# Fitting a nanobody to a Bacteroidota response regulatory domain

How do you grip a surface that is greasy, polar and charged within a few turns of helix? This site, on a response regulatory domain-containing protein from Bacteroidota, mixes leucine and tyrosine with small hydroxyl groups, acids and arginines, beside a strand with exposed backbone. A binder has to cover the greasy parts without stranding the polar ones. All structures and binding outcomes here are computed, not measured.

The target: MLSPLRILVAEDEDTNYLYLSALLTRFNHSVFRAVNGKEAVDFIRETDDVDLVLMDIKMPVLNGYDALKLIKKLKPYLPVVAQTAYALSDDEQNIRAAGFDGYIAKPIMKNQLVNIIDSIHKH

The starting nanobody: QVQLQESGGGLVQAGGSLRLSCVASGRTSSLAQMVWFRQAPGKERKFVAAINIVMIDYAESVKGRFTISRDNAKNTVHLQMNSLKPEDTAVYYCHSLALRSPGQYWGKGTQVTVSS

The two are predicted to dock like this:
């Protein structure tokens, strides 16, 4: 683990967020929460202190695909990793085509989370 | 607006015990997670233990020796620290995350010194 990251978790389900925040905190990361895509975009617009976004694709108000588009316009090099309920091959193609830097399938396992974070930070 | 205040730090001999407390005040009903971090001189701040309504978790180096607990009536989190080692010497920080917003909060820290 190189250094602590500042991670925005865009997640509308409290139980999922609580699980993710505990895992990320265990690995010394700093965690911010957005409860929908609009709040995620607003947070990214208002601050430069985010190293990674974990974005749930299905969210109210503004979904993860639309939020990604706006975030990439604001900060093209900010890594955005999709959280998906189930990864079929079609989901992976759509996620990559949309411009996500990676994805992780729910339920998110500790090793998957560590691996995707390390992979994104090394290129 | 949430304010976190740690207490209970001090000097103790190796093998001894301390109990840290962190009292939250302000708009505390929106807090999701309470966390202890520690920072030894010249080192990065590191996770010690966390508690939320879903789980309790510990750094591997403190498992079996430290216990985190929460008193919701008093908006207080405790860290019971047993079998202390010189390696546990650090400033201990209380940290909290807002549940439904980006907010996060830090206390000013309390010094723990474990002499050999």
């Amino acid at each position: 683990m190189l250094s602590p990251l500042r991670i925005l978790v865009a997640e509308d389900e409290d139980t999922n967020y609580l699980y993710l925040s505990a895992l990320l905190t265990r690995f010394n990361h700093s965690v911010f929460r957005a409860v929908n895509g609009k709040e995620a975009v607003d947070f990214i617009r208002e601050t430069d202190d985010v190293d990674l976004v974990l974005m749930d694709i299905k969210m109210p108000v503004l979904n993860g695909y639309d939020a990604l588009k706006l975030i990439k316009k604001l900060k093209p090099y900010l890594p955005v990793v999709a959280q998906t309920a189930y990864a079929l091959s079609d989901d992976e193609q759509n996620i990559r085509a949309a411009g996500f830097d990676g994805y992780i399938a729910k339920p998110i396992m500790k090793n998957q989370l560590v691996n995707i974070i390390d992979s994104i930070h090394k290129h | 607006q949430v304010q976190l205040q740690e207490s209970g730090g001090g000097l103790v001999q190796a093998g001894g015990s301390l109990r840290l407390s962190c009292v939250a005040s302000g708009r505390t009903s929106s807090l999701a997670q309470m966390v202890w971090f520690r920072q030894a001189p010249g080192k990065e701040r590191k996770f010690v233990a966390a508690i939320n309504i879903v789980m309790i978790d510990y750094a591997e180096s403190v498992k079996g020796r430290f216990t985190i607990s929460r008193d919701n009536a008093k908006n207080t989190v405790h860290l019971q620290m047993n079998s202390l080692k010189p390696e546990d010497t650090a400033v201990y920080y209380c940290h909290s995350l807002a549940l439904r917003s980006p907010g996060q909060y830090w206390g000013k820290g309390t010094q723990v010194t474990v002499s050999s």

Residues are numbered sequentially along each chain, not by an antibody scheme. Every mutation is in the nanobody, and each mutant is built on and compared with the best so far, the working design.

## Mutant 1: S101->N

S101, in CDR3, only grazes the target's R33 and E39. With asparagine there, the modelled interface improves, and this becomes the working design. N101 hydrogen-bonds to the backbone of target R33, which probably outweighs two losses: binder R100's salt bridge to target D14, and binder P102's contact with target F43.

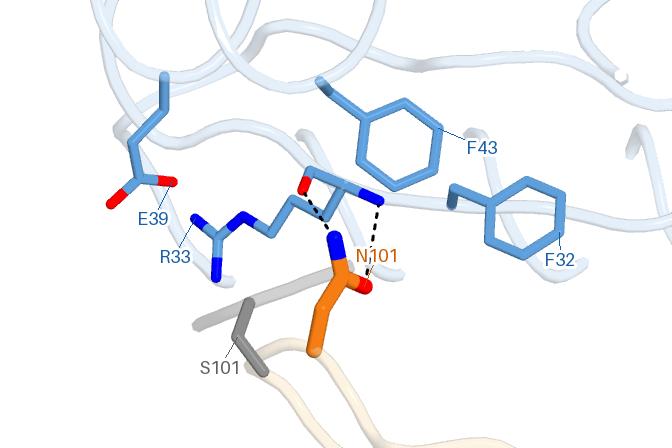
S101->N near target F32, R33, E39 and F43, with the old side chain gray, the new one orange and target residues blue. In every panel, a dashed line is a polar contact in that particular model; some don't hold up in repeat predictions, and the text doesn't count them.

## Mutant 2: M55->W + L97->I

M55 in CDR2 rests against target Y19 and A22, and L97 in CDR3 against target Y17. The modelled interaction gets much weaker. W55 keeps the same partners and I97 shifts to target S21, but binder Q33 loses all its hydrogen bonds. Either the bulky ring or the new branching may unseat the helix.

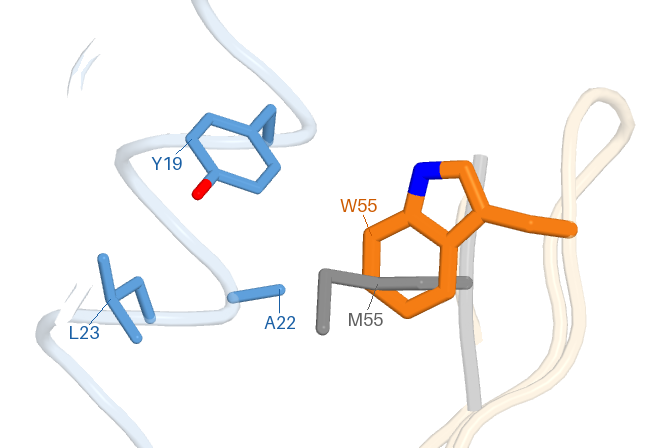
M55->W beside target Y19, A22 and L23.

## Mutant 3: L97->H + R100->Y

L97 touches target Y17, while R100 lies against target V35 and now pairs with target E39. By the model, this mutant is less likely to bind. H97 reaches target S21 and V31, and Y100 keeps the valine contact, but these apparently cannot replace the Y17 packing and the salt bridge.

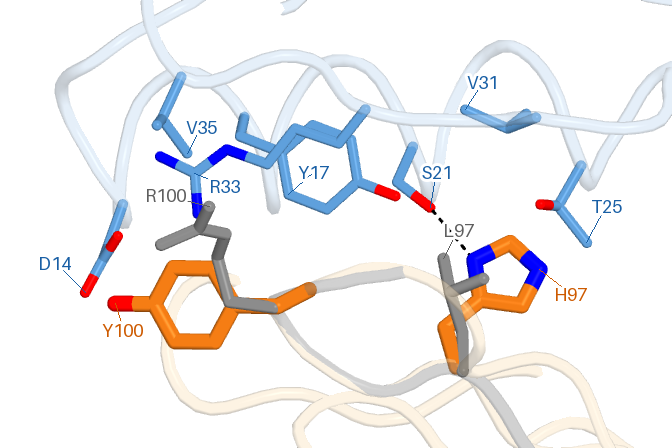
L97->H + R100->Y among target Y17, S21, V31, R33 and V35.

## Mutant 4: Q33->K + N101->D

Q33, in CDR1, hydrogen-bonds to target S21, T25 and the backbone of A22, and N101 to the backbone of target R33. The modelled interface deteriorates sharply, leaving no reliable placement for the nanobody. Both mutations put charge where a neutral amide worked, and either could be responsible.

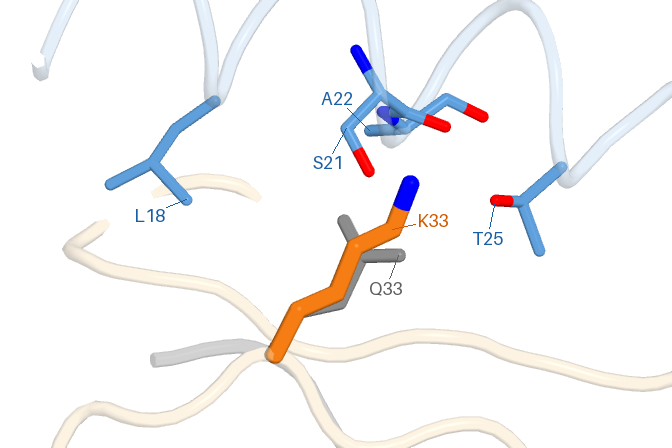
Q33->K laid onto the earlier pose, near target L18, S21, A22 and T25.

## Mutant 5: Q33->I + R100->T

This pair replaces Q33, with its three helix partners, and R100, which contacts target V35 and E39. Binding becomes far less likely, by the model, which cannot settle on an arrangement. Isoleucine offers no side-chain hydrogen bonds and threonine no salt bridge, though their separate costs are unknown.

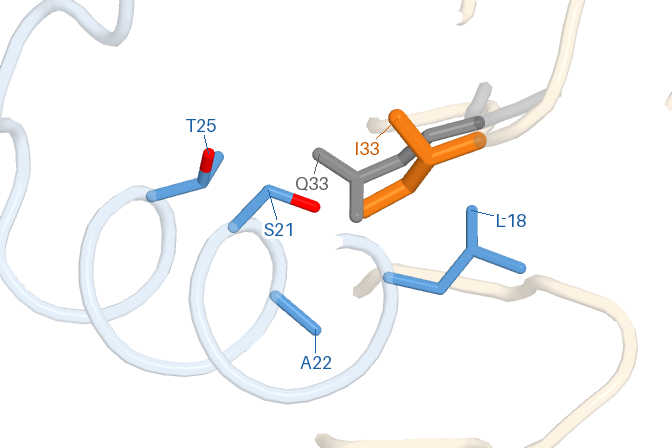
Q33->I beside target L18, S21, A22 and T25.

## Mutant 6: Q33->S + I53->M

Q33 bonds to the target helix, and I53 in CDR2 leans on target L18. The result is a weaker modelled interaction. M53 keeps its contact, whereas S33 merely brushes target L18 and S21, suggesting that serine is too short to fill this space.

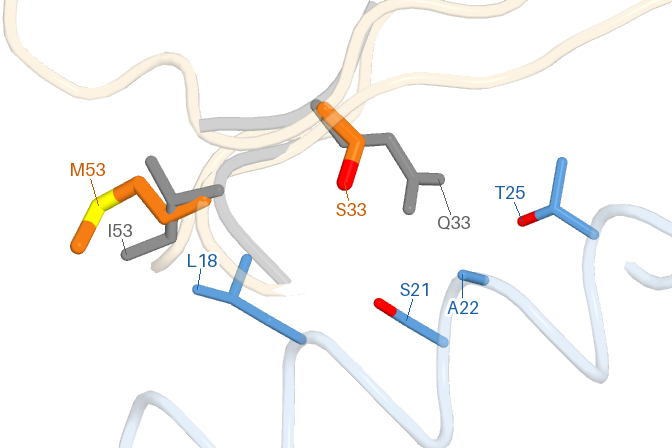
Q33->S + I53->M with target L18, S21, A22 and T25.

## Mutant 7: L99->F + N101->L

In CDR3, L99 covers target D14, Y17 and L18, and both it and N101 bond to target R33. The modelled interface is about as good as before, so the working design stays. F99 keeps its backbone bond and contacts with D14 and L18. L101 trades its hydrogen bond for packing against target F32, R33 and F43, so gains and losses may cancel.

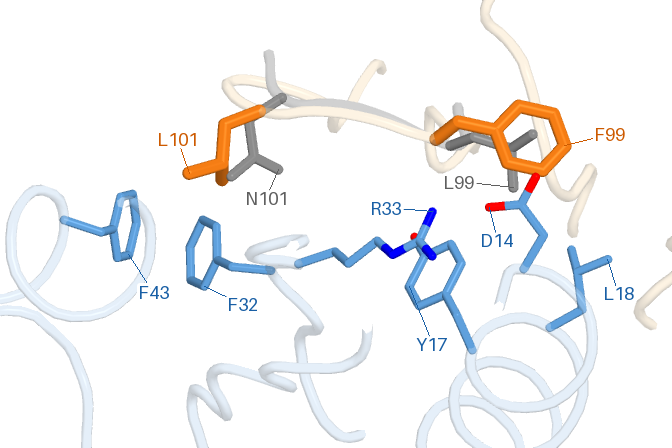
L99->F + N101->L among target D14, Y17, L18, F32, R33 and F43.

## Mutant 8: Q33->L + N101->D

The two amides in question bond to the target's helix and its R33 backbone, respectively. This time the modelled interface deteriorates. L33 nestles against target A22 and T25, while D101 hardly reaches R33. Aspartate cannot donate a hydrogen bond as asparagine does, which may contribute.

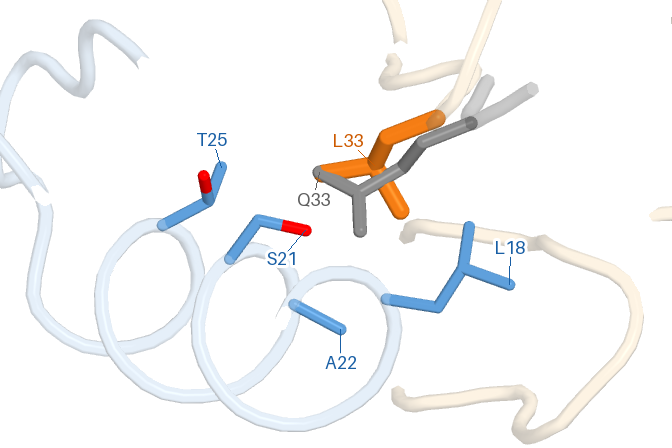
Q33->L beside target L18, S21, A22 and T25.

## Mutant 9: L99->F + Q104->N

L99 sits over target D14, Y17 and L18, and Q104 in CDR3 bonds to the backbone of target V31. The modelled interaction gets stronger, and both mutations are carried forward. N104 preserves that bond, and F99 touches D14 and L18. As in mutant 7, binder L97 gains target V31 and binder A98 bonds to target Y17. Phenylalanine may therefore reseat the loop, though neither mutation can claim the gain alone.

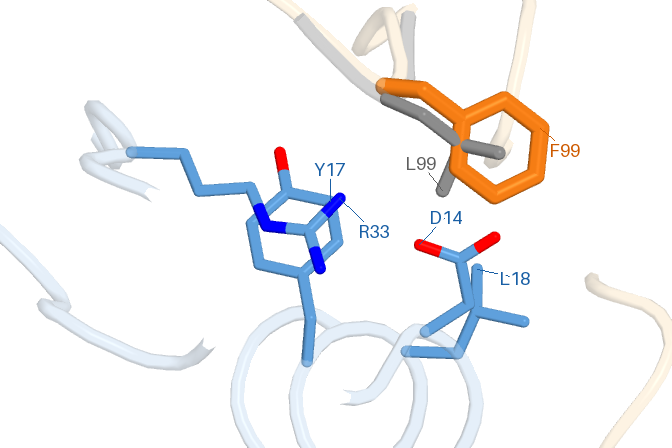
L99->F with target D14, Y17, L18 and R33.

## Mutant 10: D57->R + F99->H

D57, in CDR2, forms a salt bridge with target R26, and F99 lies against target D14 and L18. The model rates binding far less likely and finds no convincing fit. Arginine would face a like charge, and histidine would make a greasy contact more polar.

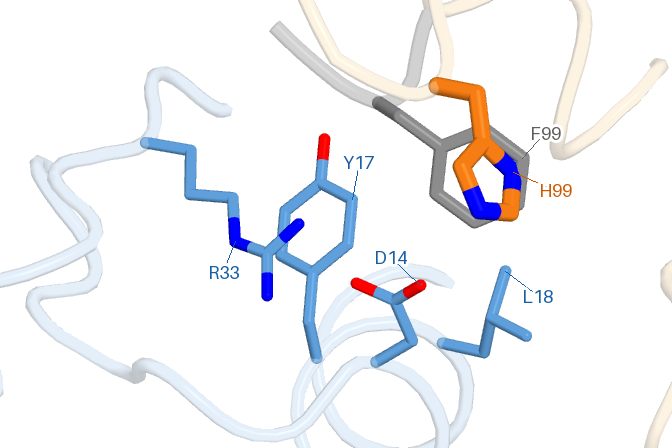
F99->H laid onto the earlier pose, near target D14, Y17, L18 and R33.

## Mutant 11: D57->N

Here the partner of target R26 changes alone, keeping its shape but losing its charge. The modelled interface deteriorates severely, with no dependable pose. Such a small substitution points to the negative charge itself as what matters.

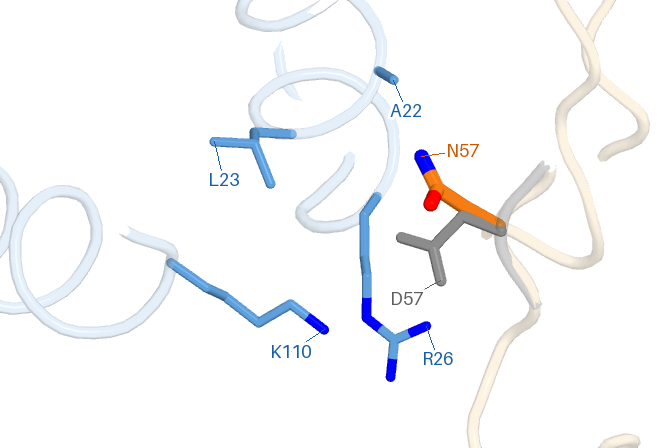
D57->N laid onto the earlier pose, near target A22, L23, R26 and K110.

## Mutant 12: Q33->L + M55->L

Q33 now touches target S21 and bonds to A22 and T25, while M55 meets target Y19 and A22. Predicted binding is essentially unchanged, and neither mutation is kept. L55 retains methionine's partners and L33 lies against A22 and T25, so leucine seems to fit both spaces.

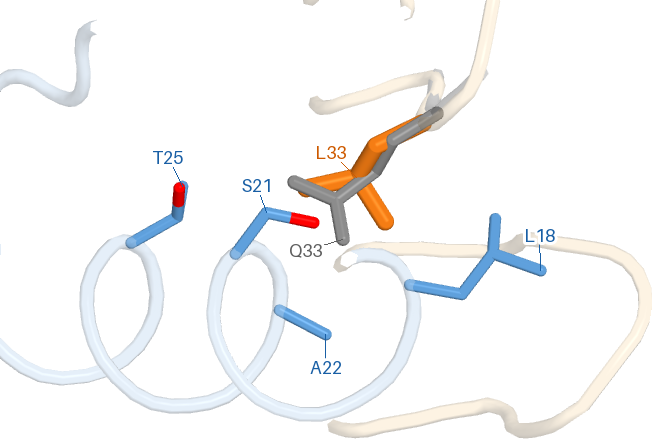
Q33->L beside target L18, S21, A22 and T25.

## Mutant 13: Q33->L

Now only Q33, with its bonds to target A22 and T25, is replaced. The modelled interaction holds level, and glutamine stays. L33 touches the same two residues, so nonpolar packing can apparently stand in for those bonds. In hindsight, this casts suspicion on N101->D in mutant 8, although the background differed.

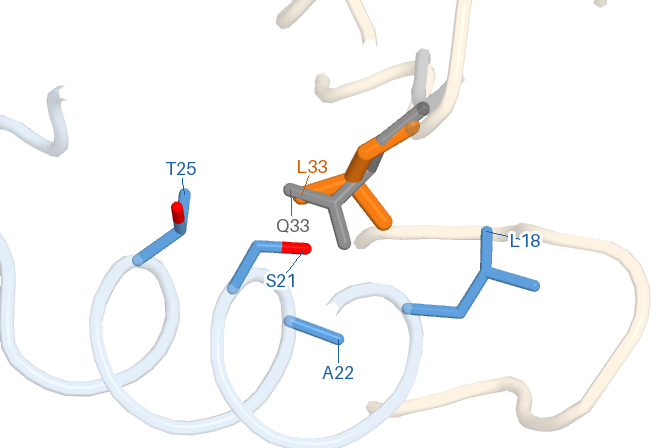
Q33->L on its own, with target L18, S21, A22 and T25.

## Mutant 14: V54->I + D57->Y

V54 in CDR2 contacts target T15 and L18, and D57 pairs with target R26. The mutant is much less likely to bind, by the model, and its placement is uncertain. Losing the charge could explain this by itself, so we learn little about isoleucine.

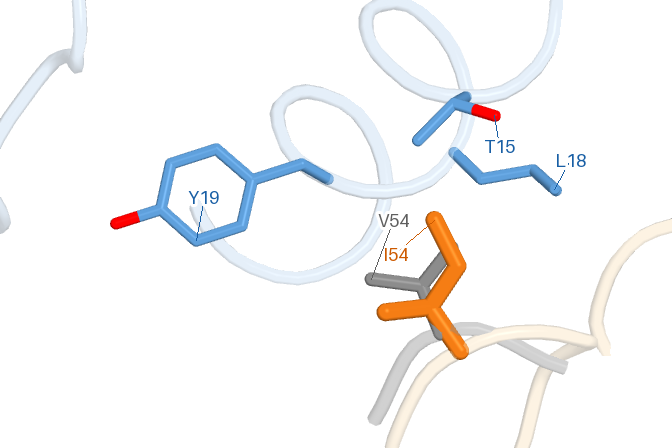
V54->I laid onto the earlier pose, near target T15, L18 and Y19.

## Mutant 15: Q33->Y + F99->H

Q33 sits against target S21, A22 and T25, and F99 against target D14 and L18. A far weaker modelled interaction follows, without a trustworthy pose. Tyrosine may crowd the helix, or histidine may suit its patch poorly.

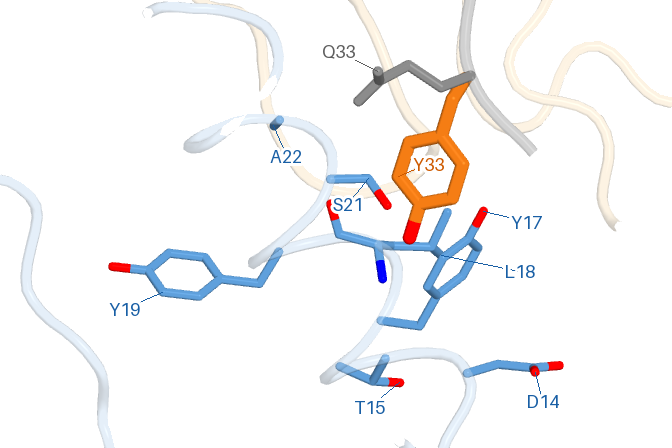
Q33->Y laid onto the earlier pose, near target Y17, L18, S21 and A22.

## Mutant 16: I53->E + A98->G

I53 by now only skims target L18, and A98 in CDR3 bonds through its backbone to target Y17. The modelled interface improves, giving a new working design. E53 and G98 keep those same contacts, which leaves the gain unexplained. Glycine might let the loop relax, or glutamate might suit a largely exposed position.

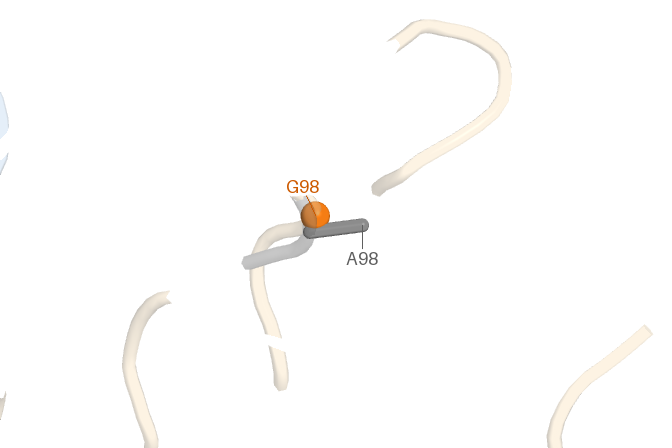
A98->G, with no target residue close enough to be drawn.

## Mutant 17: D57->Y

Tyrosine alone replaces the aspartate paired with target R26. By the model, the chance of binding drops steeply, and no clear pose emerges. An aromatic ring can stack against arginine, but here that seems no substitute for a salt bridge.

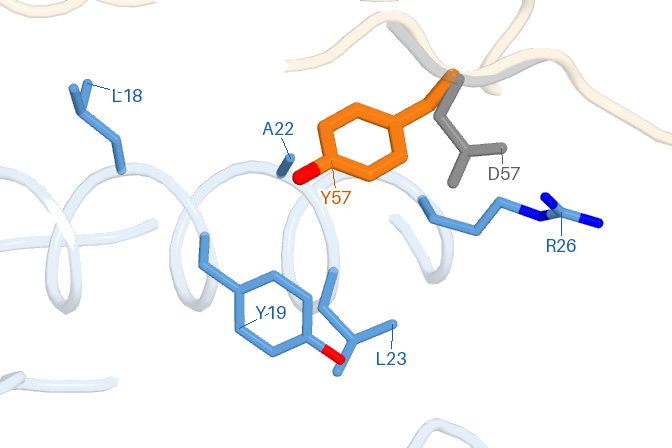
D57->Y laid onto the earlier pose, near target A22, L23 and R26.

## Mutant 18: N104->Y

N104 makes a hydrogen bond to the backbone of target V31. With tyrosine, the modelled interaction gets much weaker. Y104 bonds to and lies against both target V31 and F32, yet binder L97 and F99 lose target Y17. The large ring may win local contacts by displacing the rest of CDR3.

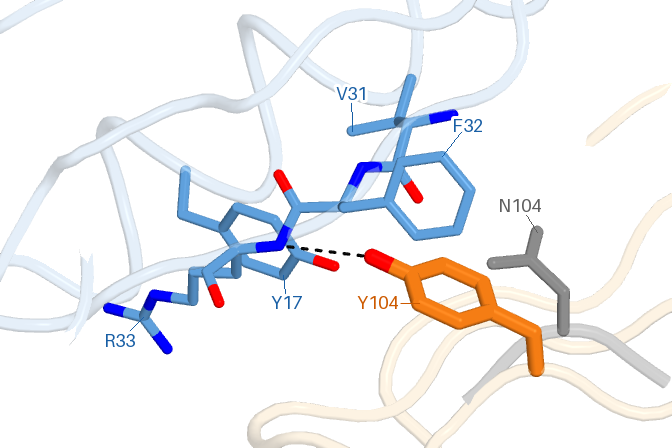
N104->Y with target Y17, V31, F32 and R33.

## Mutant 19: Q33->I + G98->T

Q33 engages target S21, A22 and T25, and G98's backbone bonds to target Y17. The modelled interface deteriorates greatly. T98 keeps its bond, but I33 touches only A22, and binder V54 and L97 lose target T15 and Y17, respectively. Those two losses also accompanied the harmless Q33->L, so awkward branching near the backbone at either position is a likelier cause.

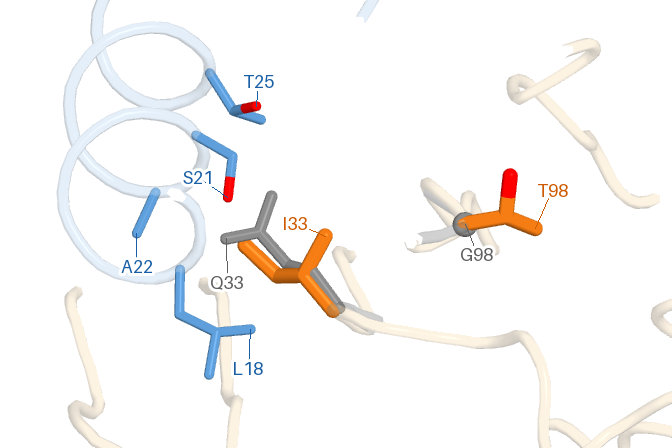
Q33->I + G98->T, with target L18, S21, A22 and T25.

## What this target wants

The best design is mutant 16, carrying I53->E + A98->G + L99->F + S101->N + Q104->N. It has a confidently predicted interface and is far more likely to bind than the start, by the model.

Its sequence: QVQLQESGGGLVQAGGSLRLSCVASGRTSSLAQMVWFRQAPGKERKFVAAINEVMIDYAESVKGRFTISRDNAKNTVHLQMNSLKPEDTAVYYCHSLGFRNPGNYWGKGTQVTVSS

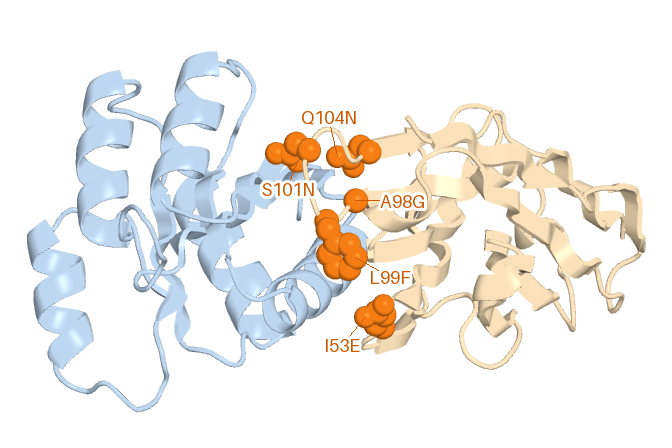
The whole final complex, target pale blue and nanobody pale orange, with side chains that differ from the start as orange spheres.

Above all, the predictions favor a negative charge at binder position 57, facing target R26. Every replacement of that aspartate costs the pose.

Along the target helix, they favor glutamine or leucine at binder 33 and methionine or leucine at 55. Binder V54 covers target T15, L18 and Y19, while binder V35, F37 and F47 meet target T25.

In CDR3, they favor hydrophobic L97 and F99 around target Y17, a small residue at 98, and R100 paired with target E39. Asparagines at binder 101 and 104 suit the target's exposed backbone.

The clearest things to avoid are an uncharged residue at binder 57 and tyrosine at 104. Paired mutations also warn against tiny, charged, aromatic or beta-branched residues at 33, tryptophan at 55, histidine at 99 and aspartate at 101.